The starting design is a 73-residue minibinder that rests its second helix and part of its sheet against a glutaredoxin from a Candidatus Fermentithermobacillaceae bacterium.

Target: MARIEITIMGSRKIKHRTGCCGSRTQEEVILGYIPSLYRRFGQRRISCRYLDIDDPGAQDYPEVVDAVRRKEISLPVALREGKVIFHGQGTLFKLPDYIQQELEAAGDAGLRTPPQSRREQGRGSE

Starting design: MRAEEILRKGKLLEKFRQDGLRHYIPLKRDKKSGKYYIYLIREKDGRFELLPAKLVDNPEDGFYFLAEFLFNN

The two are predicted to dock like this:
Amino acid sequence: MARIEITIMGSRKIKHRTGCCGSRTQEEVILGYIPSLYRRFGQRRISCRYLDIDDPGAQDYPEVVDAVRRKEISLPVALREGKVIFHGQGTLFKLPDYIQQELEAAGDAGLRTPPQSRREQGRGSE
Amino acid sequence: MRAEEILRKGKLLEKFRQDGLRHYIPLKRDKKSGKYYIYLIREKDGRFELLPAKLVDNPEDGFYFLAEFLFNN
């Protein structure tokens, strides 16, 4: 089965207040988010990378960059196979269910593990 | 605090599933301050549970607070 490859486009120039004592850039939030996808699905089944809209690699998606700059869609943007699958503030919340559904459609639905779930190997949790 | 009332009265910014459970992100403007309350509400077995709430200057800050809450828990 081919690995699901996701690119999450964001911006290190976008800053948000996320706690009592500081702020984070959108880049930092996305980079902290990506490990949660690996914990849930495993690196064998998914690959997820961050792409900044100001990085040279963003020029591989000129229509997406243009749409973001014209404010037709908003960051963060999730891309798969060169296509926008989600955009805007809900993107990070929608990806886990999307990935799960894609894996199930590919016939790999066996072992779903919740985020705070049991450990495998003799001691399950959640 | 009444999660069902918040869902009915607030503007629903997002809904999604996680671990088979429906989640909702309503927003309510606080007219006194001009700021916004953003909420995360989870539905389980027909019951609605309010997880965190936060008063923020703009909705995007609230979204990132909620993202960090969910992904660290």

Binder Phe16 and Ile25, on the first two strands, join Phe63, Leu66, Ala67 and Leu70 of helix 2 around target Phe93. Along that helix, Glu60, Asp61, Tyr64 and Glu68 face the target stretch from His16 to Val29, while Phe71 lies against target Tyr33, Ser36 and Leu92. Binder Glu14 and Asp19 form salt bridges with target Lys94 and Arg40, respectively. All structures and outcomes here are predictions, with no measurements behind them. Each mutant is built on the template, the best design so far.

The first mutant is Y64F. In helix 2, Tyr64 touches target His16 and Val29 and hydrogen-bonds to target Gln26. If the binder takes on Y64F, its engagement with the target will likely be preserved. Phe64 loses the hydrogen bond but lies against target His16, Gln26, Val29 and Pro76, so the hydroxyl seems dispensable. The template stays as it is.

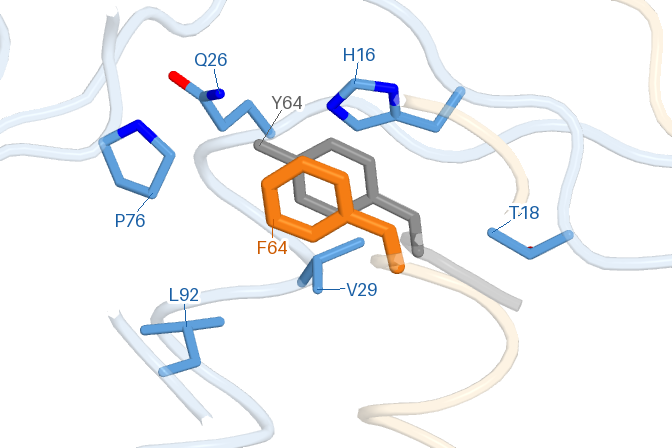
Y64F with target His16, Gln26, Val29 and Pro76, showing the old side chain in gray, the new one in orange and target residues in blue. The close-ups each come from a single predicted structure, whose polar contacts are dashed; the text follows the consensus of the predictions, so the two can differ.

Y64D replaces the same tyrosine, and its ring against target His16 and Val29, with a short acid. Adding Y64D should make binding weaker. The mutant cannot be placed reliably on the target, but a plausible cost is losing the ring's packing while bringing a charge near nonpolar target Val29.

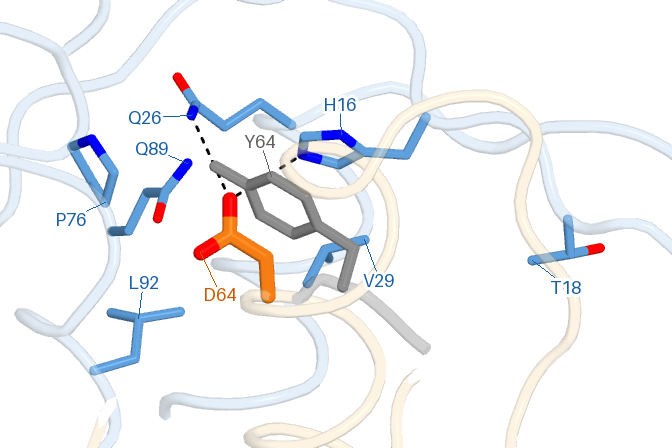
Y64D with target His16, Gln26 and Val29.

F16H+F71M changes two aromatics: Phe16 on strand 1 touches target Phe93, and Phe71 in helix 2 touches target Tyr33, Ser36 and Leu92. Our model suggests that the pair greatly hinders recognition of the target. No dependable complex emerges. Histidine is more polar than phenylalanine and methionine lacks its flat face, so either mutation could be responsible.

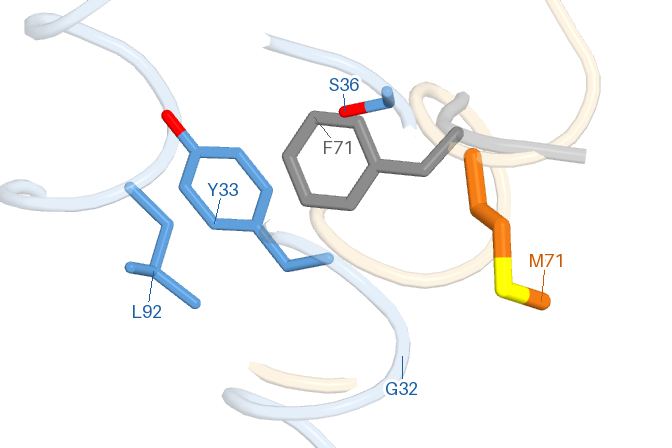
F71M laid onto the earlier design's pose, with target Gly32, Tyr33, Ser36 and Leu92.

Next comes R17E+I25V. Arg17 on strand 1 lies against target Asp97, and Ile25 on strand 2 against target Phe93. With both mutations, engagement is predicted to be severely impaired. The binding geometry is uncertain. Glutamate may repel the target's aspartate, and valine may fall short of its ring, but these effects cannot be separated here.

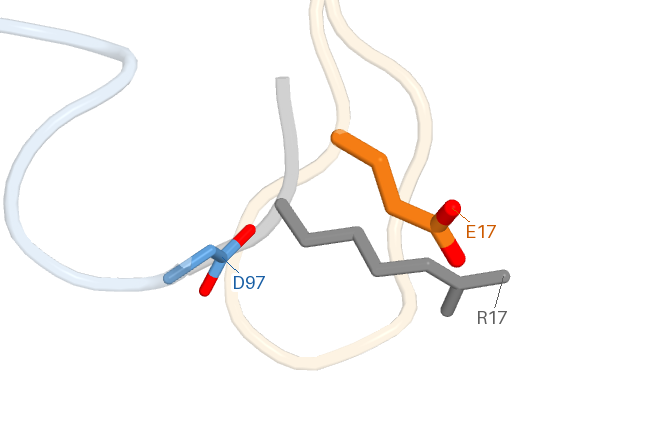
R17E with target Asp97.

F63M alters a helix 2 residue that meets target Gln89 and Phe93. Adding F63M is expected to make binding tighter. Met63 keeps the same partners, so contacts alone do not explain the gain; perhaps a flexible chain fits beside the target's ring more easily than a rigid aromatic does. This mutant becomes the template.

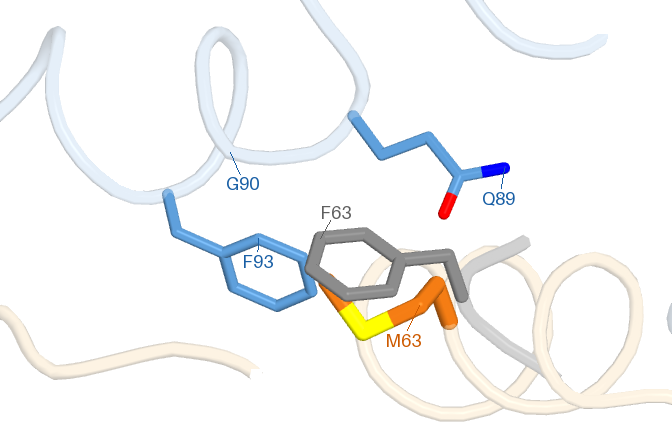
F63M with target Gln89, Gly90 and Phe93.

I25A trims the strand 2 isoleucine touching target Phe93 to a methyl side chain. Our model suggests that this strongly hinders recognition. It finds no convincing placement for the binder. Alanine probably leaves a gap beside the target's ring, and may also loosen the binder's own packing.

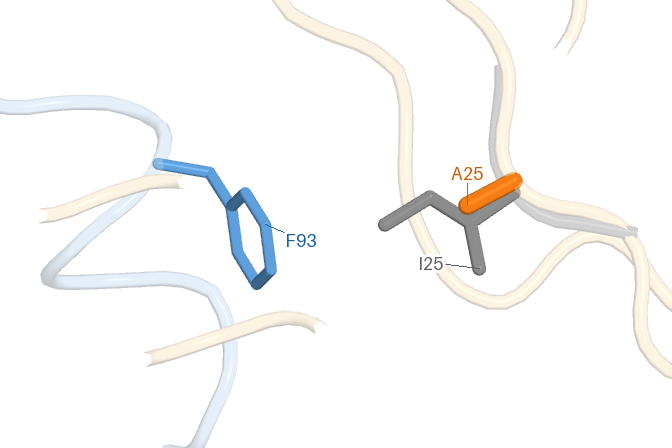
I25A laid onto the earlier design's pose, with target Phe93.

Y39F+Y64F removes two hydroxyls. Tyr39 on strand 3 has no lasting target contact, while Tyr64 in this template touches target His16, Thr18 and Val29 and hydrogen-bonds to target Gln26. If the binder takes on both, engagement will likely be unchanged. Phe39 stays out of the interface, Phe64 meets target His16, Gln26, Val29 and Pro76, and binder Phe71 picks up target Pro96. Neither hydroxyl appears important, and neither mutation is kept.

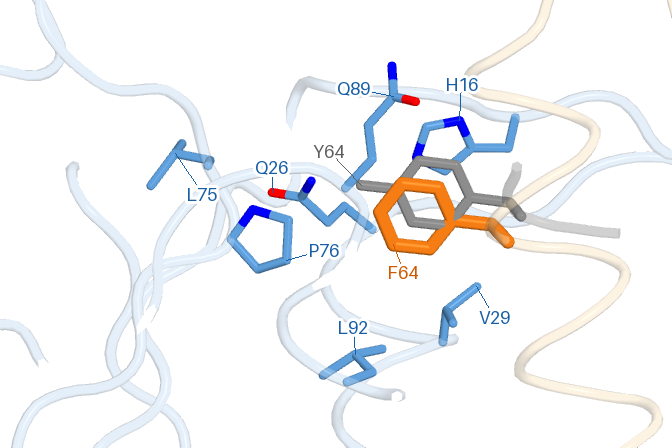
Y64F with target His16, Gln26, Val29, Leu75 and Pro76.

R17I puts a branched hydrocarbon where Arg17 meets target Asp97. Adding it should weaken binding. Ile17 still touches that aspartate, and binder Tyr64 gains packing against target Gln26. Although the arginine shows no salt bridge, its positive charge may be useful near the acid, which would also fit the R17E+I25V result.

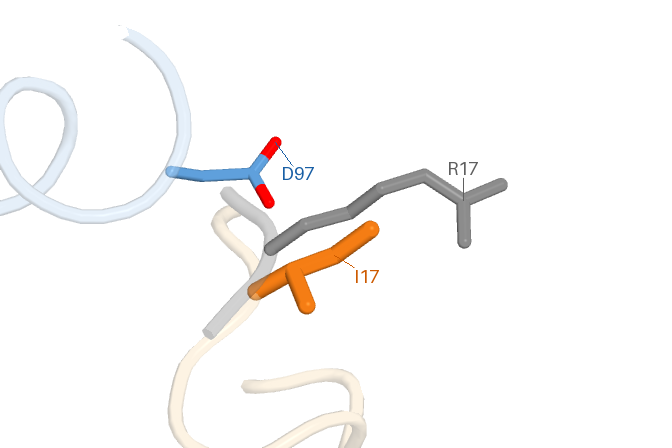
R17I with target Asp97.

I25M+A67R changes two neighbors of target Phe93, Ile25 on strand 2 and Ala67 in helix 2. In our model, the combination sharply hinders recognition. There is no trustworthy structure to inspect. A long, charged arginine may be hard to accommodate in this nonpolar patch, though losing isoleucine's branched shape could also contribute.

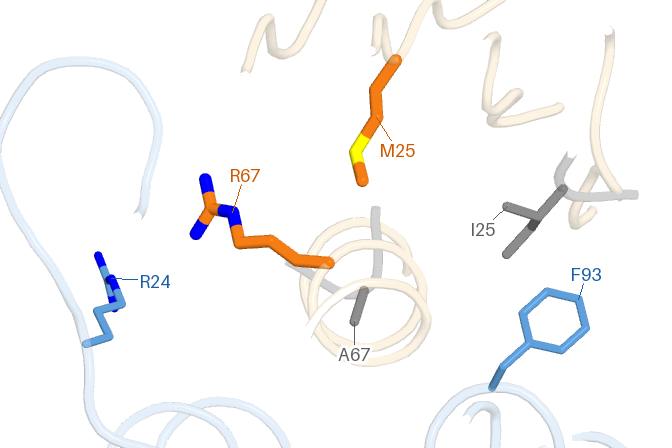
I25M+A67R with target Arg24 and Phe93.

Y64F now returns alone on the Met63 template, where Tyr64 contacts target His16, Thr18 and Val29 and hydrogen-bonds to target Gln26. Engagement will likely be preserved. Phe64 rests against target His16, Gln26 and Val29, and binder Asp61 gains a hydrogen bond to target His16. The ring again appears sufficient, and the template is unchanged.

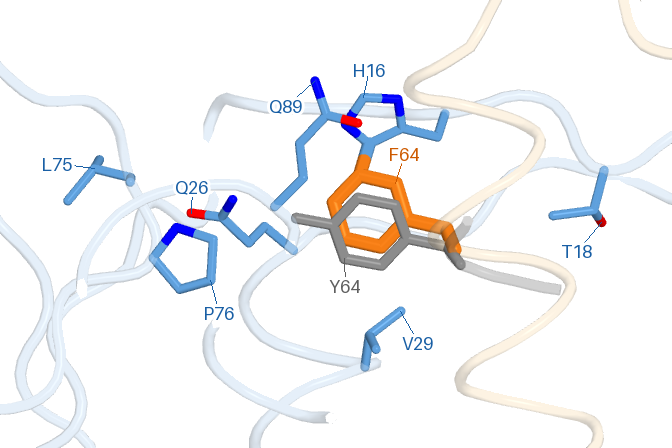
Y64F with target His16, Thr18, Gln26 and Val29.

L66E introduces an acid in helix 2, where Leu66 touches target Phe93. Adding L66E should make binding much weaker. The prediction does not settle on a reliable complex. Burying a carboxylate against an aromatic ring would mean shedding water with little in return, which may explain the loss.

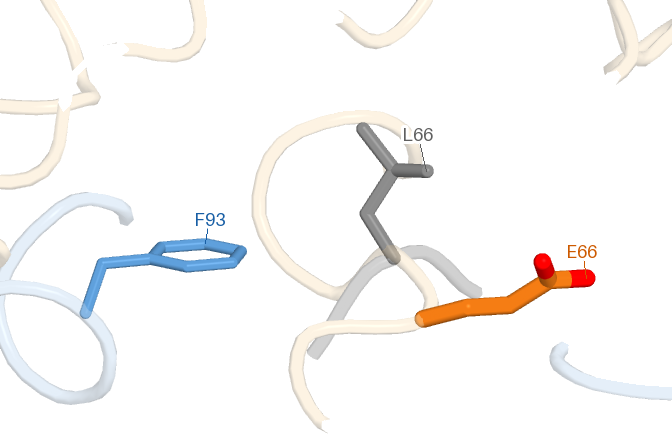
L66E laid onto the earlier design's pose, with target Phe93.

L66Y instead offers target Phe93 an aromatic neighbor in place of that leucine. Our model suggests that this also greatly hinders recognition, and the docking remains unresolved. Tyrosine is bulkier and has a polar tip. Together, the two mutants imply that position 66 prefers a nonpolar side chain of about leucine's size.

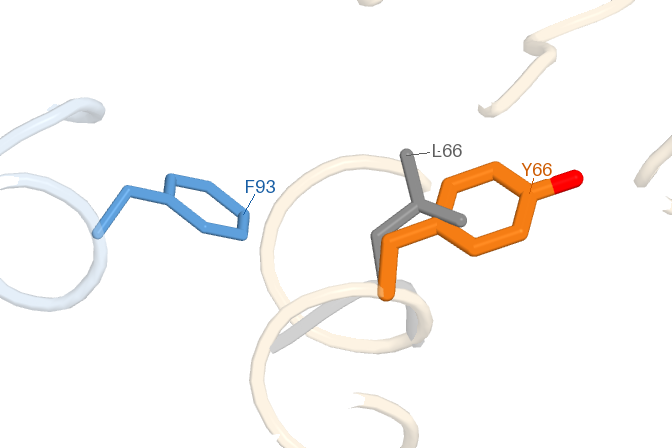
L66Y with target Phe93.

E68D shortens the helix 2 glutamate that hydrogen-bonds to target Thr18 and forms a salt bridge with target Arg24. If the binder takes on E68D, engagement is expected to stay about the same. Asp68 keeps the salt bridge and loses the hydrogen bond, while binder Phe71 gains target Pro96. The charge pair may matter more than the reach. The template retains Glu68.

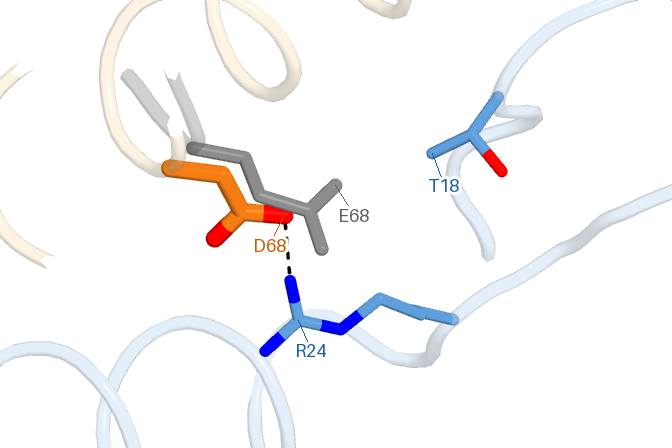
E68D with target Thr18 and Arg24.

M63Y puts a ring back where Met63 meets target Gln89 and Phe93. This should make binding far weaker. No bound arrangement is predicted with confidence. Methionine leads phenylalanine here and tyrosine falls far behind methionine, which suggests a confined site with little tolerance for extra rigid bulk or a buried hydroxyl.

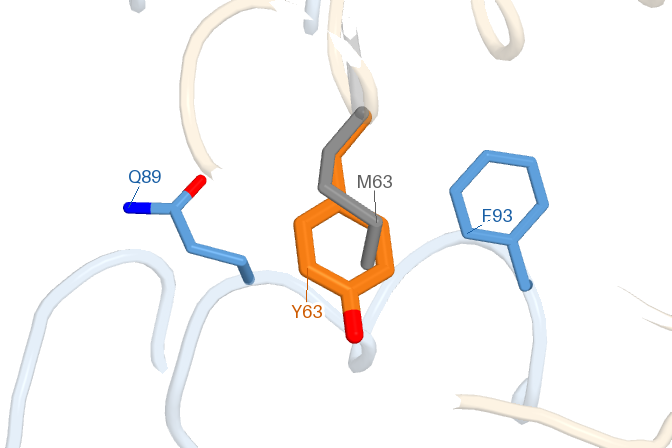
M63Y with target Gln89 and Phe93.

Y64F+A67V changes neighboring turns of helix 2. Tyr64 contacts target His16, Thr18, Gln26 and Val29, whereas Ala67 touches target Phe93. Our model suggests that the pair greatly enhances recognition. Phe64 keeps target His16, Gln26 and Val29, and Val67 now spans target Val29, Tyr33, Leu92 and Phe93. Binder Phe71 also gains contact with target Ser36 and Pro96. Since Y64F alone is neutral on this template, valine probably supplies the gain by filling a hydrophobic hollow, although it may cooperate with Phe64. Both mutations enter the template.

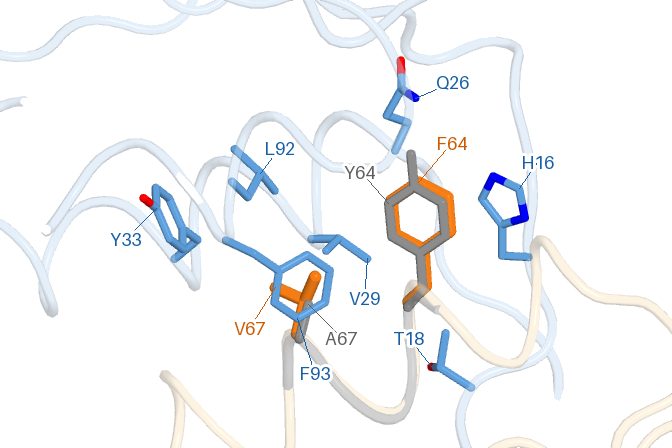
Y64F+A67V with target His16, Gln26, Val29, Tyr33, Leu92 and Phe93.

K31E reverses a charge in a binder loop, where Lys31 has no persistent target partner. With K31E, engagement will likely be preserved. Glu31 finds no partner either, and binder Glu60 loses its contact with target Gln89 at no evident cost. The mutation is not carried forward.

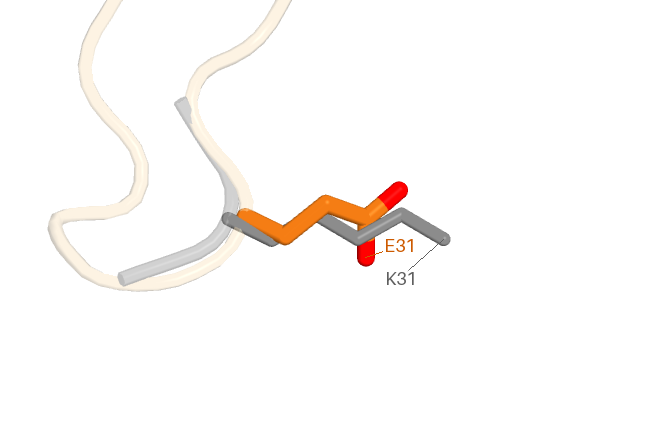
K31E, with no target residue near enough to draw.

R2E makes a similar reversal in helix 1, where Arg2 lies outside the interface. Adding R2E should make binding no different. Glu2 also stays clear of the target, presumably too distant for its charge to matter, and the template stands.

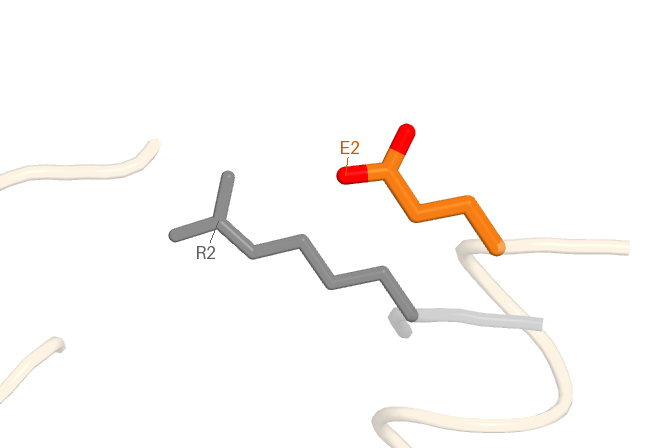
R2E, with no target residue within drawing range.

R2E+K31E combines the reversals at these two noncontacting positions. Our model suggests that the pair does not appreciably affect recognition. Neither glutamate holds a target contact, so added negative charge at these sites seems to offer nothing. The template keeps Arg2 and Lys31.

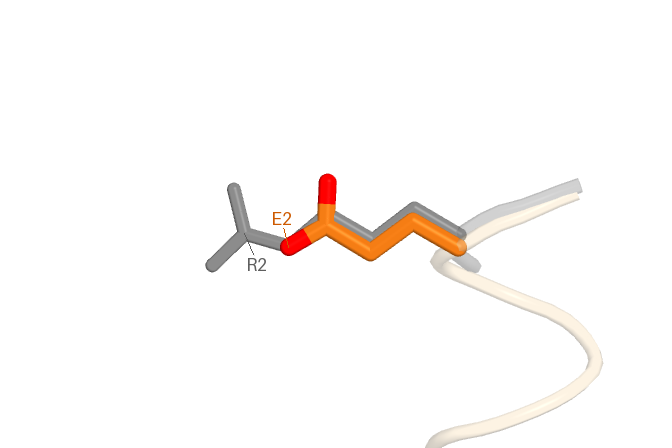
R2E in the double mutant, with no target residue close enough to show.

F71T places a small polar residue late in helix 2. Here Phe71 lies against target Tyr33, Ser36, Phe93 and Pro96, and its backbone hydrogen-bonds to target Arg39. If the binder takes on F71T, engagement will likely be impaired. Thr71 retains only the backbone hydrogen bond, which points to the lost ring packing as the cause. Phe71 stays.

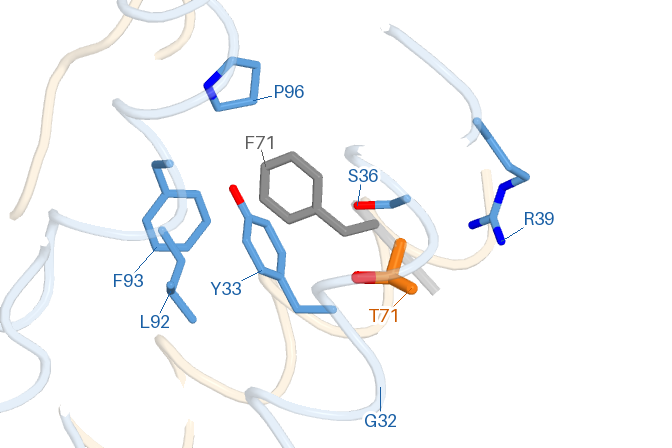
F71T with target Tyr33, Ser36, Arg39, Phe93 and Pro96.

The best design overall carries F63M+Y64F+A67V and is predicted to bind far better than the starting design.

Final design: MRAEEILRKGKLLEKFRQDGLRHYIPLKRDKKSGKYYIYLIREKDGRFELLPAKLVDNPEDGMFFLVEFLFNN

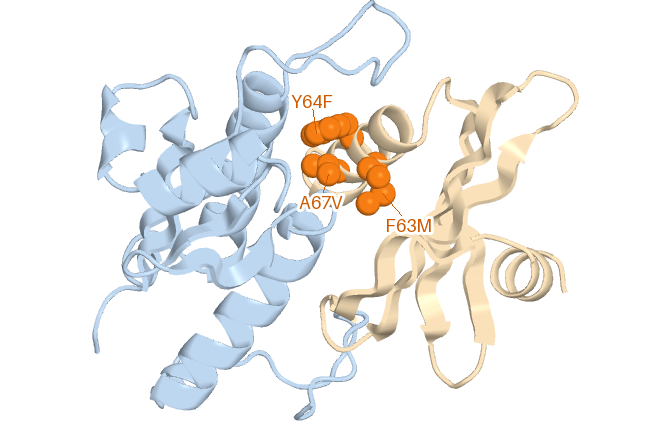
The final complex, with the target in pale blue, the binder in pale orange and side chains that differ from the start as orange spheres.

The predictions favor a closely fitted nonpolar cradle around target Phe93, formed by binder Phe16, Ile25, Met63, Leu66, Val67, Leu70 and Phe71. Among the residues tried, they prefer flexible methionine at 63, isoleucine at 25, leucine at 66 and a broad aromatic at 71. At 67 they favor valine, which reaches target Val29, Tyr33 and Leu92, though it is tested only alongside Phe64. Position 64 is best served by a ring, with or without a hydroxyl.

Around that core, the favored design pairs binder Glu14, Asp19 and Glu68 with target Lys94, Arg40 and Arg24, respectively, and aspartate serves about as well at 68. It also keeps binder Arg17 beside target Asp97 and hydrogen-bonds binder Asp61 to the target's His16 and Arg17 loop. The individual worth of binder positions 14, 16, 19, 61 and 70 remains untested.

The changes the predictions discourage are shrinking Ile25 or Phe71, placing an acid at 64 or 66, putting tyrosine at 63 or 66, and giving up the positive charge at 17. Charge reversals away from the interface bring no predicted benefit, and the modelled gains come from refining the size and shape of the side chains around target Phe93.